Fitting a nanobody to a RelE/ParE family toxin

How does a binder grip a surface where greasy side chains lie among charged ones? This site, on a type II toxin-antitoxin system RelE/ParE family toxin from unclassified Chloroflexota, spans helices and strands that mix the two. Covering hydrophobic groups generally pays, while burying polar groups without partners costs energy.

The target sequence is: MYEINLSKKVEKELKNLRRSQPKHASQVKEKIDSLAYNPRSQDSKKVITRPEYLRVDSGEYRIFYKVFDNRKEIEIYRVDPRKDAFRW

The starting nanobody (VHH) is: QVQLVETGGGLVQPGGSLKLSCAASGSIFFIYAMGWYRQAPGKQRELVATMVGSKPFISEDSVKGRFTISRDNAKNTVYLQMNSLKPEDTAVYYCNARSIFSRGSNYWGQGTQVTVSS

The two are predicted to dock like this:
């Protein structure tokens, strides 16, 4: 099992999303947590502009993360609406 | 002002049961992985169990099948159900909430003593 580490930016984004759209926040958090057991799921793709990073989608949101196999850790560095994800 | 409040420790006979509780603030409970560690005298603190979302993980074969971690999202609380307790389970049990932006630090409760003795 991989340890999930949230960036400070993602913590703030999730707190804000929880307040404004709690159902979407729960769905995003569940997707993030699922990565602990399957860090390279079938829907995971490399980020074109930063190929060391991966992305997965949860509904209307895209989650950007990196896998550290040697430490068994995952860093979640960004969560964006899918419509805005190409502008990172 | 992170507050993790542990309850449920005590003295119990071998074979007995205890249920530990850890209440957290709503934002801590939502954001961070919640779990239980223990530290016996003369030993290093060790992970006992953690919740990753709704999925439990029990870290040690010696407690597997005897200990169960669960969560109650309405009460922002995680529980450690400890059954078939043995003298070697005697330790201080700590609630933990983990964040990567504190330099090597986690949020810890004060600990609750569990003593398994005749």
């Amino acid at each position: 099992m991989y340890e999930i580490n949230l960036s400070k930016k993602v913590e703030k984004e999730l707190k804000n999303l929880r307040r404004s759209q709690p159902k979407h926040a729960s769905q995003v958090k569940e997707k993030i947590d699922s990565l602990a057991y399957n860090p390279r799921s079938q829907d995971s793709k490399k980020v074109i502009t930063r190929p060391e990073y991966l992305r997965v989608d949860s509904g209307e949101y895209r989650i950007f993360y990196k896998v550290f196999d040697n430490r068994k850790e995952i860093e979640i560095y960004r969560v964006d609406p899918r419509k805005d994800a190409f502008r990172w | 002002q992170v507050q993790l409040v542990e309850t449920g420790g005590g003295l119990v006979q071998p074979g007995g049961s205890l249920k530990l509780s850890c209440a957290a603030s709503g934002s801590i409970f939502f954001i961070y992985a919640m779990g239980w560690y223990r530290q016996a005298p003369g030993k290093q603190r060790e992970l006992v169990a953690t919740m990753v979302g709704s999925k439990p993980f029990i870290s040690e074969d010696s407690v597997k099948g005897r200990f169960t971690i669960s969560r109650d999202n309405a009460k922002n609380t995680v529980y450690l159900q400890m059954n078939s307790l043995k003298p070697e389970d005697t330790a201080v049990y700590y609630c933990n909430a983990r964040s990567i932006f504190s330099r090597g630090s986690n949020y810890w409760g004060q600990g609750t003593q569990v003593t398994v003795s005749s």

All structures and binding changes here are computed, not measured. Numbering runs sequentially along each chain, without an antibody scheme. Mutations always belong to the binder, and each candidate is compared with the parent, the best design so far.

Q: The starting design has no reliable pose, so its contacts are unknown. Is I100L/F101I, in CDR3, predicted to bind more strongly or more weakly?

A: Neither; it is about on par. These swaps keep both positions hydrophobic, and the pose remains uncertain.

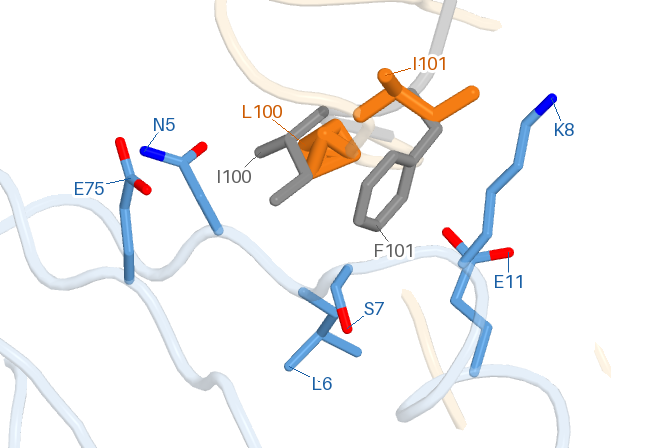
I100L/F101I near target L6 and E11, with old side chains gray, new ones orange and target residues blue. These views use one predicted model apiece and draw its polar contacts as dashes; only those that persist from model to model count as bonds in the text.

Q: What happens to predicted binding with I31F/F57L, at CDR1 and CDR2 positions with no established partners?

A: It gets weaker. One position gains a ring and the other loses one, but without a dependable pose the cause is unclear.

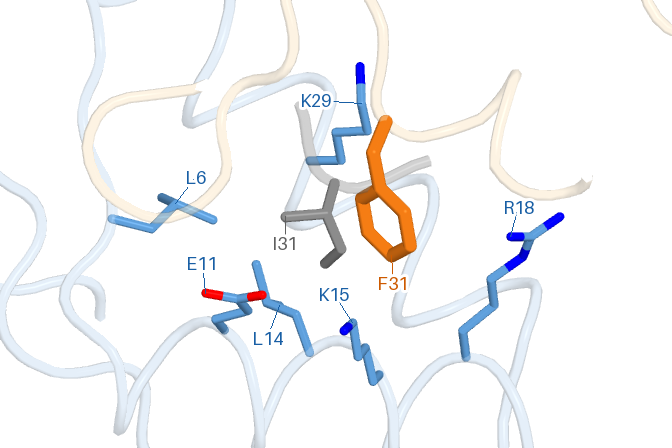
I31F with target L6, L14 and K15.

Q: What does V52I, at a CDR2 position whose contacts are also unknown, do to expected affinity?

A: It leaves it about unchanged. One extra carbon does not settle the pose.

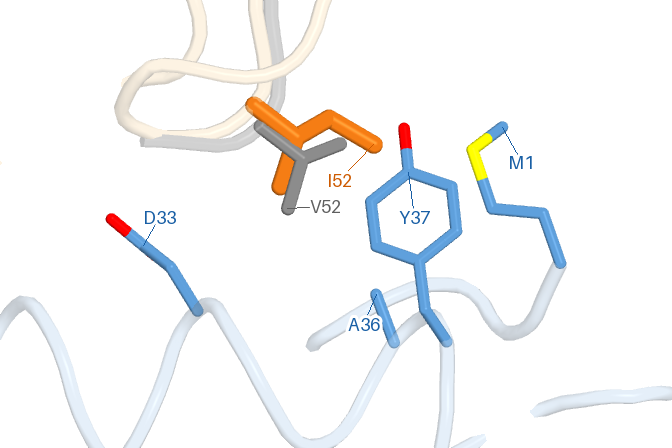
V52I with target M1 and Y37.

Q: Is S54N/F101L, changing CDR2 and CDR3 residues with no known partners, a stronger or weaker binder in the model?

A: Neither. A different polar group and a smaller hydrophobic one leave the placement in doubt.

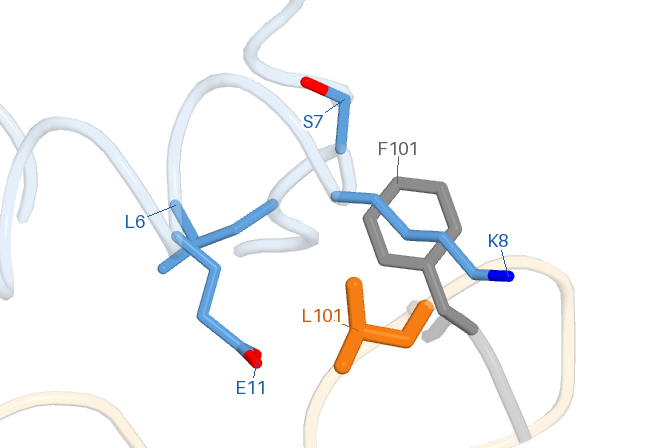
F101L with target L6 and E11.

Q: What happens to computed binding with S27E/V52Y, again without known contacts to lose?

A: It is roughly unchanged. An added CDR1 charge and CDR2 ring produce no convincing pose.

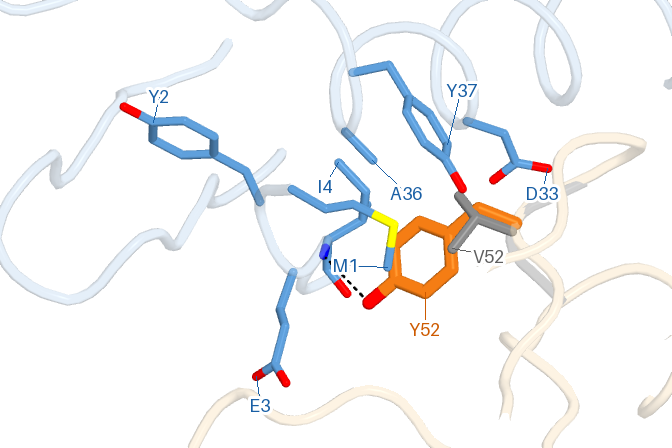
V52Y with target M1, D33 and Y37.

Q: What does S27T/V52P/G53N, in the same unplaced loops, do to predicted affinity?

A: It lowers it. Adding proline and removing glycine may restrict CDR2, though no trustworthy contacts support that inference.

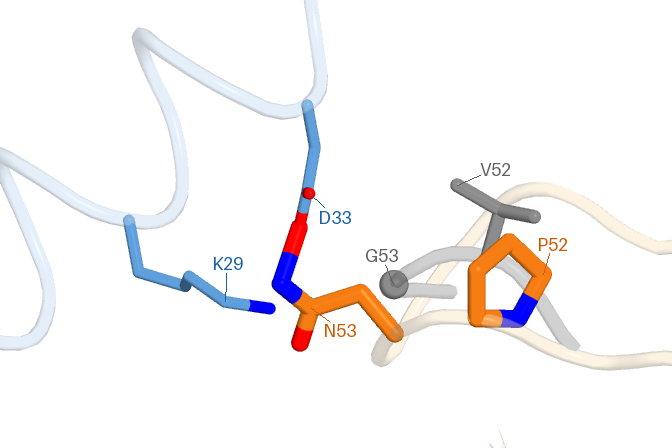
V52P/G53N near target K29 and D33, with the old binder laid onto the new pose.

Q: Binder F57 has no established partner. Is F57M expected to bind more strongly or more weakly?

A: About the same. A flexible chain replaces the ring and the pose stays unresolved, so the starting design remains the parent.

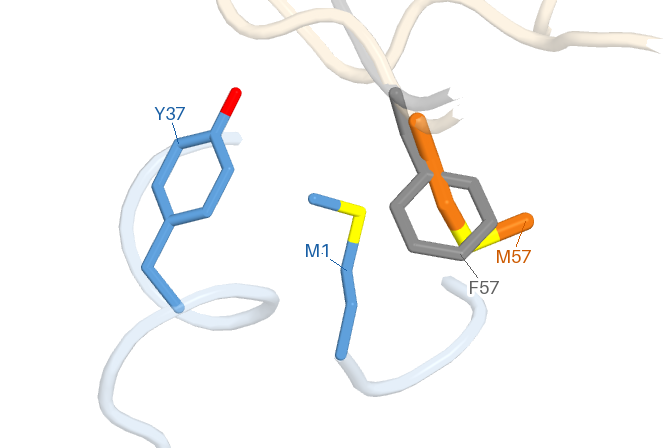
F57M with target M1 and Y37.

Q: What happens to modelled binding with Y32H, at a CDR1 position with no assigned contacts?

A: It improves greatly, and a credible pose appears. H32 rests against target D33 and hydrogen bonds to it. The smaller, polar ring may help seat the loop beside this helix carboxylate. Y32H is carried forward.

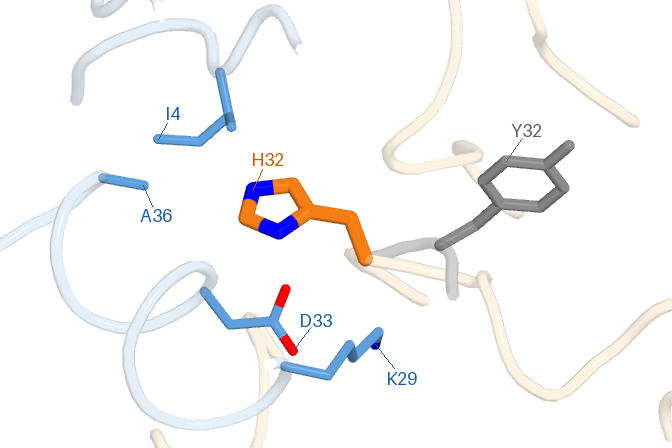
Y32H near target I4 and D33, with the old binder laid onto the new pose.

Q: Binder I100 now touches target I4, L6 and I32, while binder F101 touches target L6, E11 and K15. What does I100M/F101L do to expected affinity?

A: It raises it. M100 keeps those hydrophobic partners, reaches target K29 and forms a backbone-to-backbone hydrogen bond with target L6. L101 touches only target E11. CDR1 adjusts too: binder F29 gains a backbone hydrogen bond to target K29 and binder F30 meets target L6, while binder H32 loses its bond to target D33. Flexible methionine may let CDR3 settle against the strand, but the mutations cannot be credited separately. Both are kept.

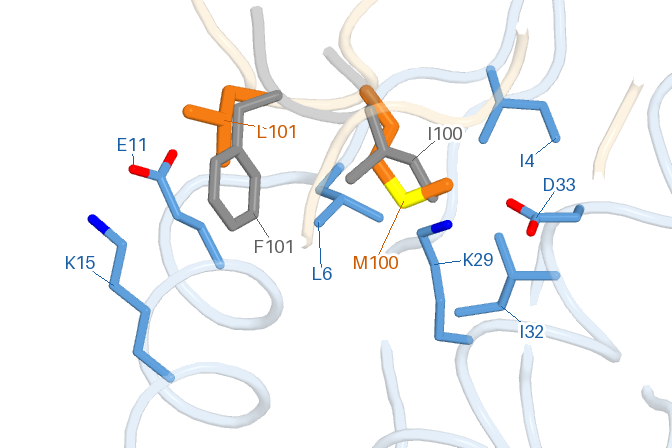
I100M/F101L with target I4, L6, E11 and I32.

Q: Binder H32 now touches target I4, while binder I28 and P56 have no lasting contacts. Is I28V/H32Y/P56A predicted to be stronger or weaker?

A: Stronger, and it becomes the parent. The restored Y32 lies against target E3, I4, D33 and A36 and hydrogen bonds to the backbone of I4. V28 and A56 make no steady contact, though they could affect loop shape. Tyrosine plausibly bridges strand and helix. Since the starting design also had it, its value seems to depend on the surrounding residues.

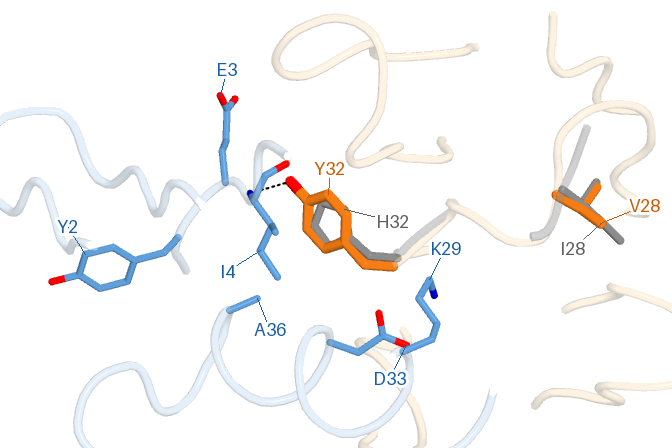
H32Y/I28V with target E3, I4, D33 and A36.

Q: Binder F29 contacts target R18, A25 and K29, binder F30 contacts target L6, L14 and K15, and binder Y32 spans strand and helix. What happens to predicted binding with F29L/F30Q/Y32S?

A: It gets much weaker. L29 and Q30 find no steady partners, although S32 hydrogen bonds to target K29 and D33. The pose shifts, binder M100 loses its backbone bond, and binder K55 approaches the like charge of target K31. New polar bonds apparently cannot replace the surface of three rings.

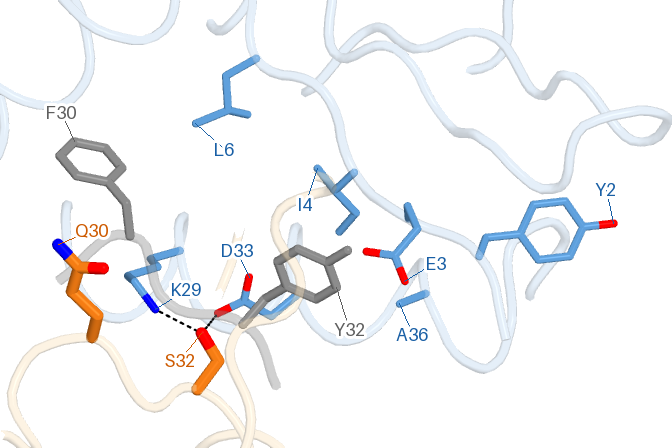
Y32S/F30Q with target I4, L6, K29 and D33.

Q: Binder V52 touches target M1 and Y37, binder G53 grazes target D33, and the backbone of binder G104 bonds to target N5. What does V52R/G53A/G104M do to computed affinity?

A: It lowers it sharply, and no reliable pose remains. Arginine may be a poor match for the hydrophobic patch, or the glycines' flexibility may be needed.

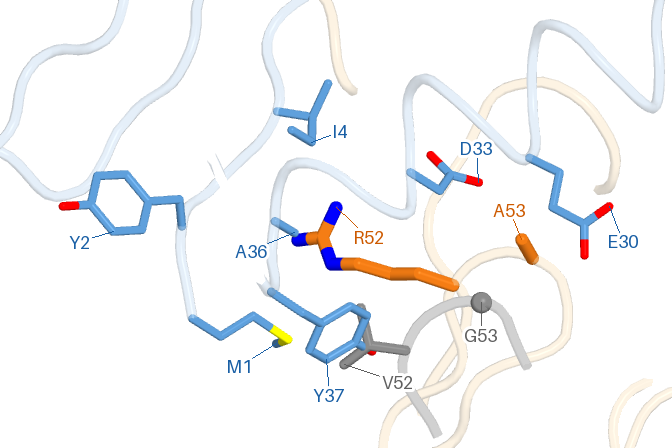
V52R/G53A with target M1, D33 and Y37.

Q: Binder I31 bonds through its backbone to target K29, binder Y32 bonds to target I4, and binder S99 just brushes I4. Is I31T/Y32N/S99N stronger or weaker in the model?

A: Much weaker. T31 keeps the backbone bond, but N32 touches only target D33 and N99 has no steady partner. Losing the tyrosine bridge is the likeliest cause, though it is not isolated.

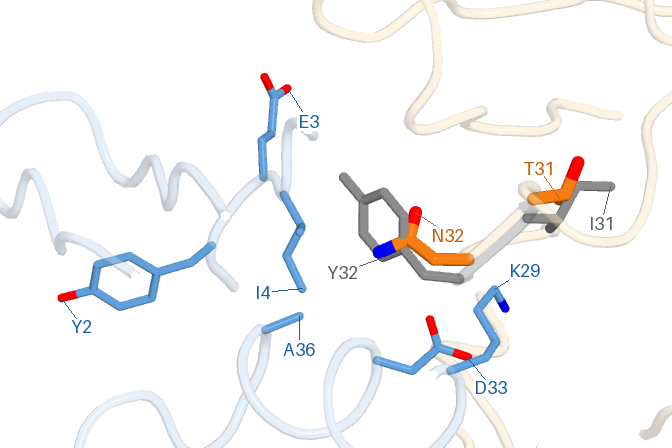
Y32N/I31T with target I4, K29 and D33.

Q: Binder V52 and F57 both cover target M1 and Y37, and the backbone of binder I31 holds target K29. What happens to expected binding with I31K/V52S/F57V?

A: It gets far weaker, and the pose becomes uncertain. Smaller CDR2 side chains probably uncover the hydrophobic patch, and the new lysine may be repelled by nearby target lysines.

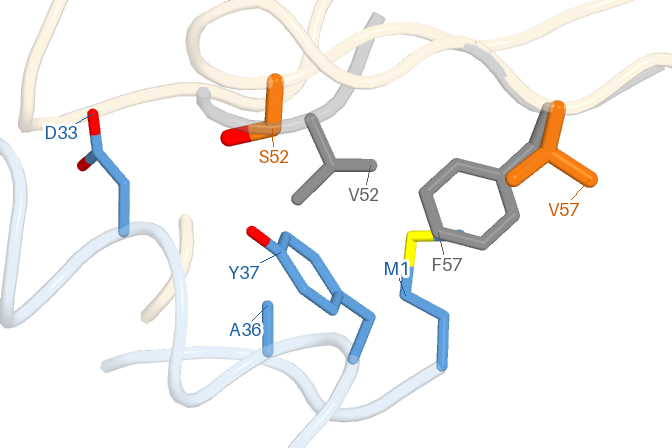
V52S/F57V near target M1 and Y37, with the variant laid onto the earlier design's pose.

Q: The only steady contact of binder I31 is that backbone bond to target K29. What does I31W do to predicted affinity?

A: It lowers it. W31 reaches target L6, E11, L14 and K15, much of the surface binder F30 occupied. The pose shifts, F30 moves to target R18 and K29, and binder F29 loses target R18, A25 and its backbone bond. The bulky ring seems to win contacts by displacing its neighbors.

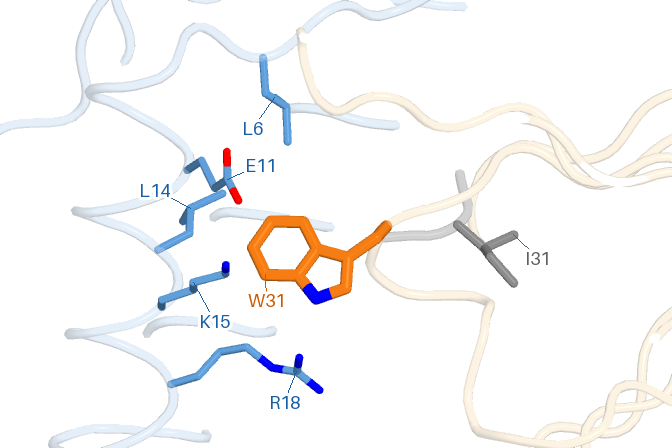
I31W with target L6, E11, L14 and K15.

Q: Binder Y32 bridges strand and helix, binder F57 covers target M1 and Y37, and binder S54 has no steady partner. Is Y32P/S54L/F57W predicted to be stronger or weaker?

A: Far weaker, with no dependable pose. Proline removes the aromatic ring and constrains CDR1, a plausible cause, although tryptophan could also crowd CDR2.

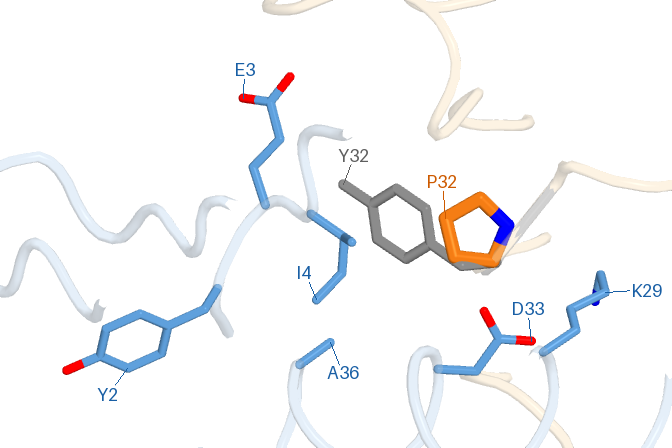
Y32P with target E3, I4, D33 and A36.

Q: Binder Y32 bonds to the backbone of target I4, and binder F57 touches target M1 and Y37. What happens to modelled binding with Y32F/F57H?

A: It gets weaker. F32 still touches target E3, I4 and A36, but loses the hydrogen bond and target D33. H57 keeps only target Y37. Keeping a ring at 32 may soften the loss, while the missing hydroxyl and lost M1 contact may each contribute.

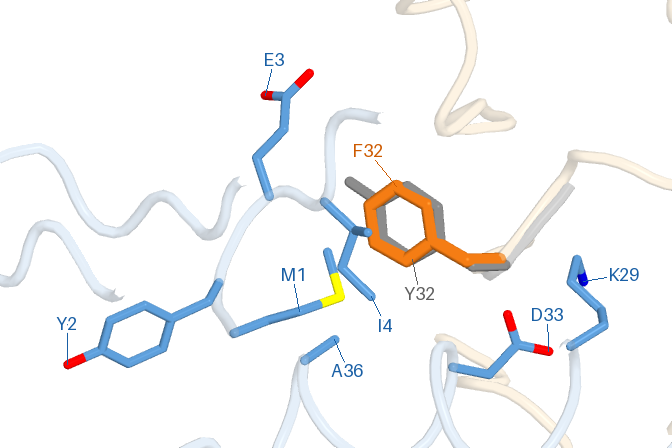
Y32F with target E3, I4 and A36.

Q: Binder F29 lies against target R18, A25 and K29, binder L101 touches target E11, and binder S54 is unpartnered. What does F29Y/S54D/L101F do to expected affinity?

A: It lowers it. Y29 retains target R18 and K29 and hydrogen bonds to the backbone of target A25, while F101 still touches E11. D54, however, sits near target E30, and repulsion between these acids may outweigh the new bond.

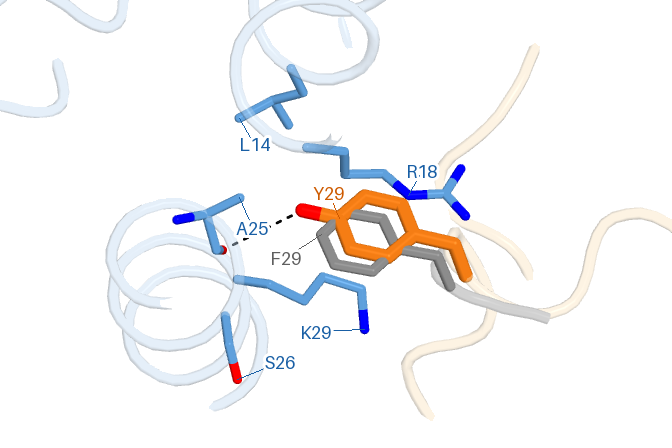
F29Y with target R18, A25 and K29.

Q: Binder Y32 spans strand and helix, binder V52 covers target M1 and Y37, and binder L101 meets target E11. Is Y32N/V52K/L101K stronger or weaker by prediction?

A: Much weaker. N32 only skims the target, K52 loses target Y37, and binder F29 loses its backbone bond. K101 forms a salt bridge with target E11 but sits near positive target K15. Neither that bridge nor a new bond from binder R98 to target I4 appears to repay the lost packing.

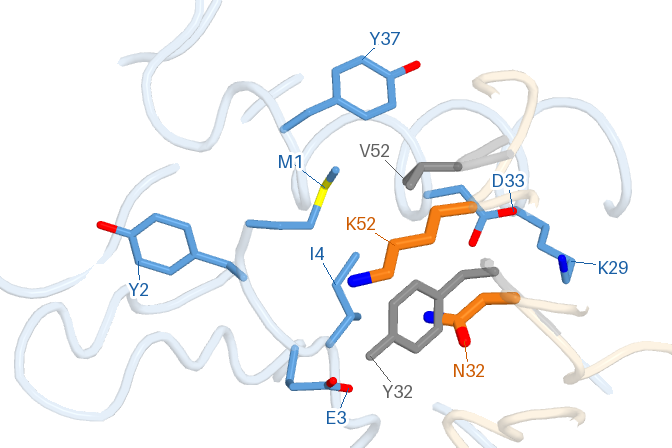
Y32N/V52K with target M1, I4, D33 and Y37.

The best design overall is the I28V/H32Y/P56A candidate, which differs from the start by I28V/P56A/I100M/F101L. It has a confidently modelled interface and far better predicted binding.

Its sequence is: QVQLVETGGGLVQPGGSLKLSCAASGSVFFIYAMGWYRQAPGKQRELVATMVGSKAFISEDSVKGRFTISRDNAKNTVYLQMNSLKPEDTAVYYCNARSMLSRGSNYWGQGTQVTVSS

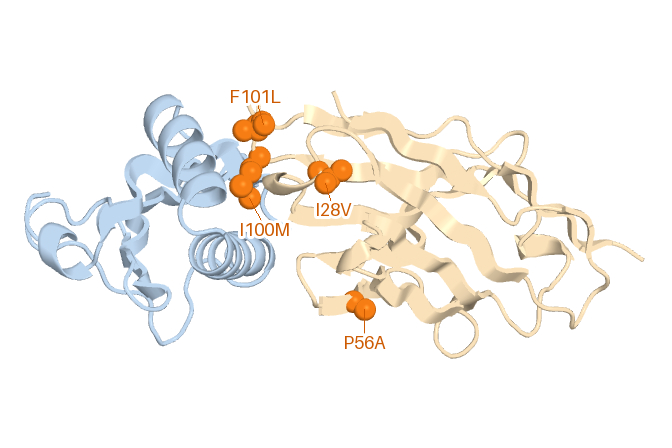
The final complex, with the target pale blue, the binder pale orange and side chains that differ from the start as orange spheres.

The predictions favor aromatic and hydrophobic coverage secured by hydrogen bonds involving the backbone. In CDR1, binder F29 and F30 supply rings that cover target A25, L6 and L14 and the neighboring lysines and arginine. Binder position 32 does best, in this setting, as a tyrosine spanning target I4 and A36. In CDR2, hydrophobic V52 and F57 cover target M1 and Y37. In CDR3, flexible M100 fits among target I4, L6 and I32, with L101 beside target E11. The backbones of binder F29 and I31 hold target K29, while those of binder M100 and G104 hold target L6 and N5.

The predictions disfavor tryptophan at binder position 31. Less certainly, because these mutations came in groups, they argue against small residues or proline at 32, polar or charged residues at 52, smaller side chains at 29, 30 and 57, and charges placed near like charges on the target.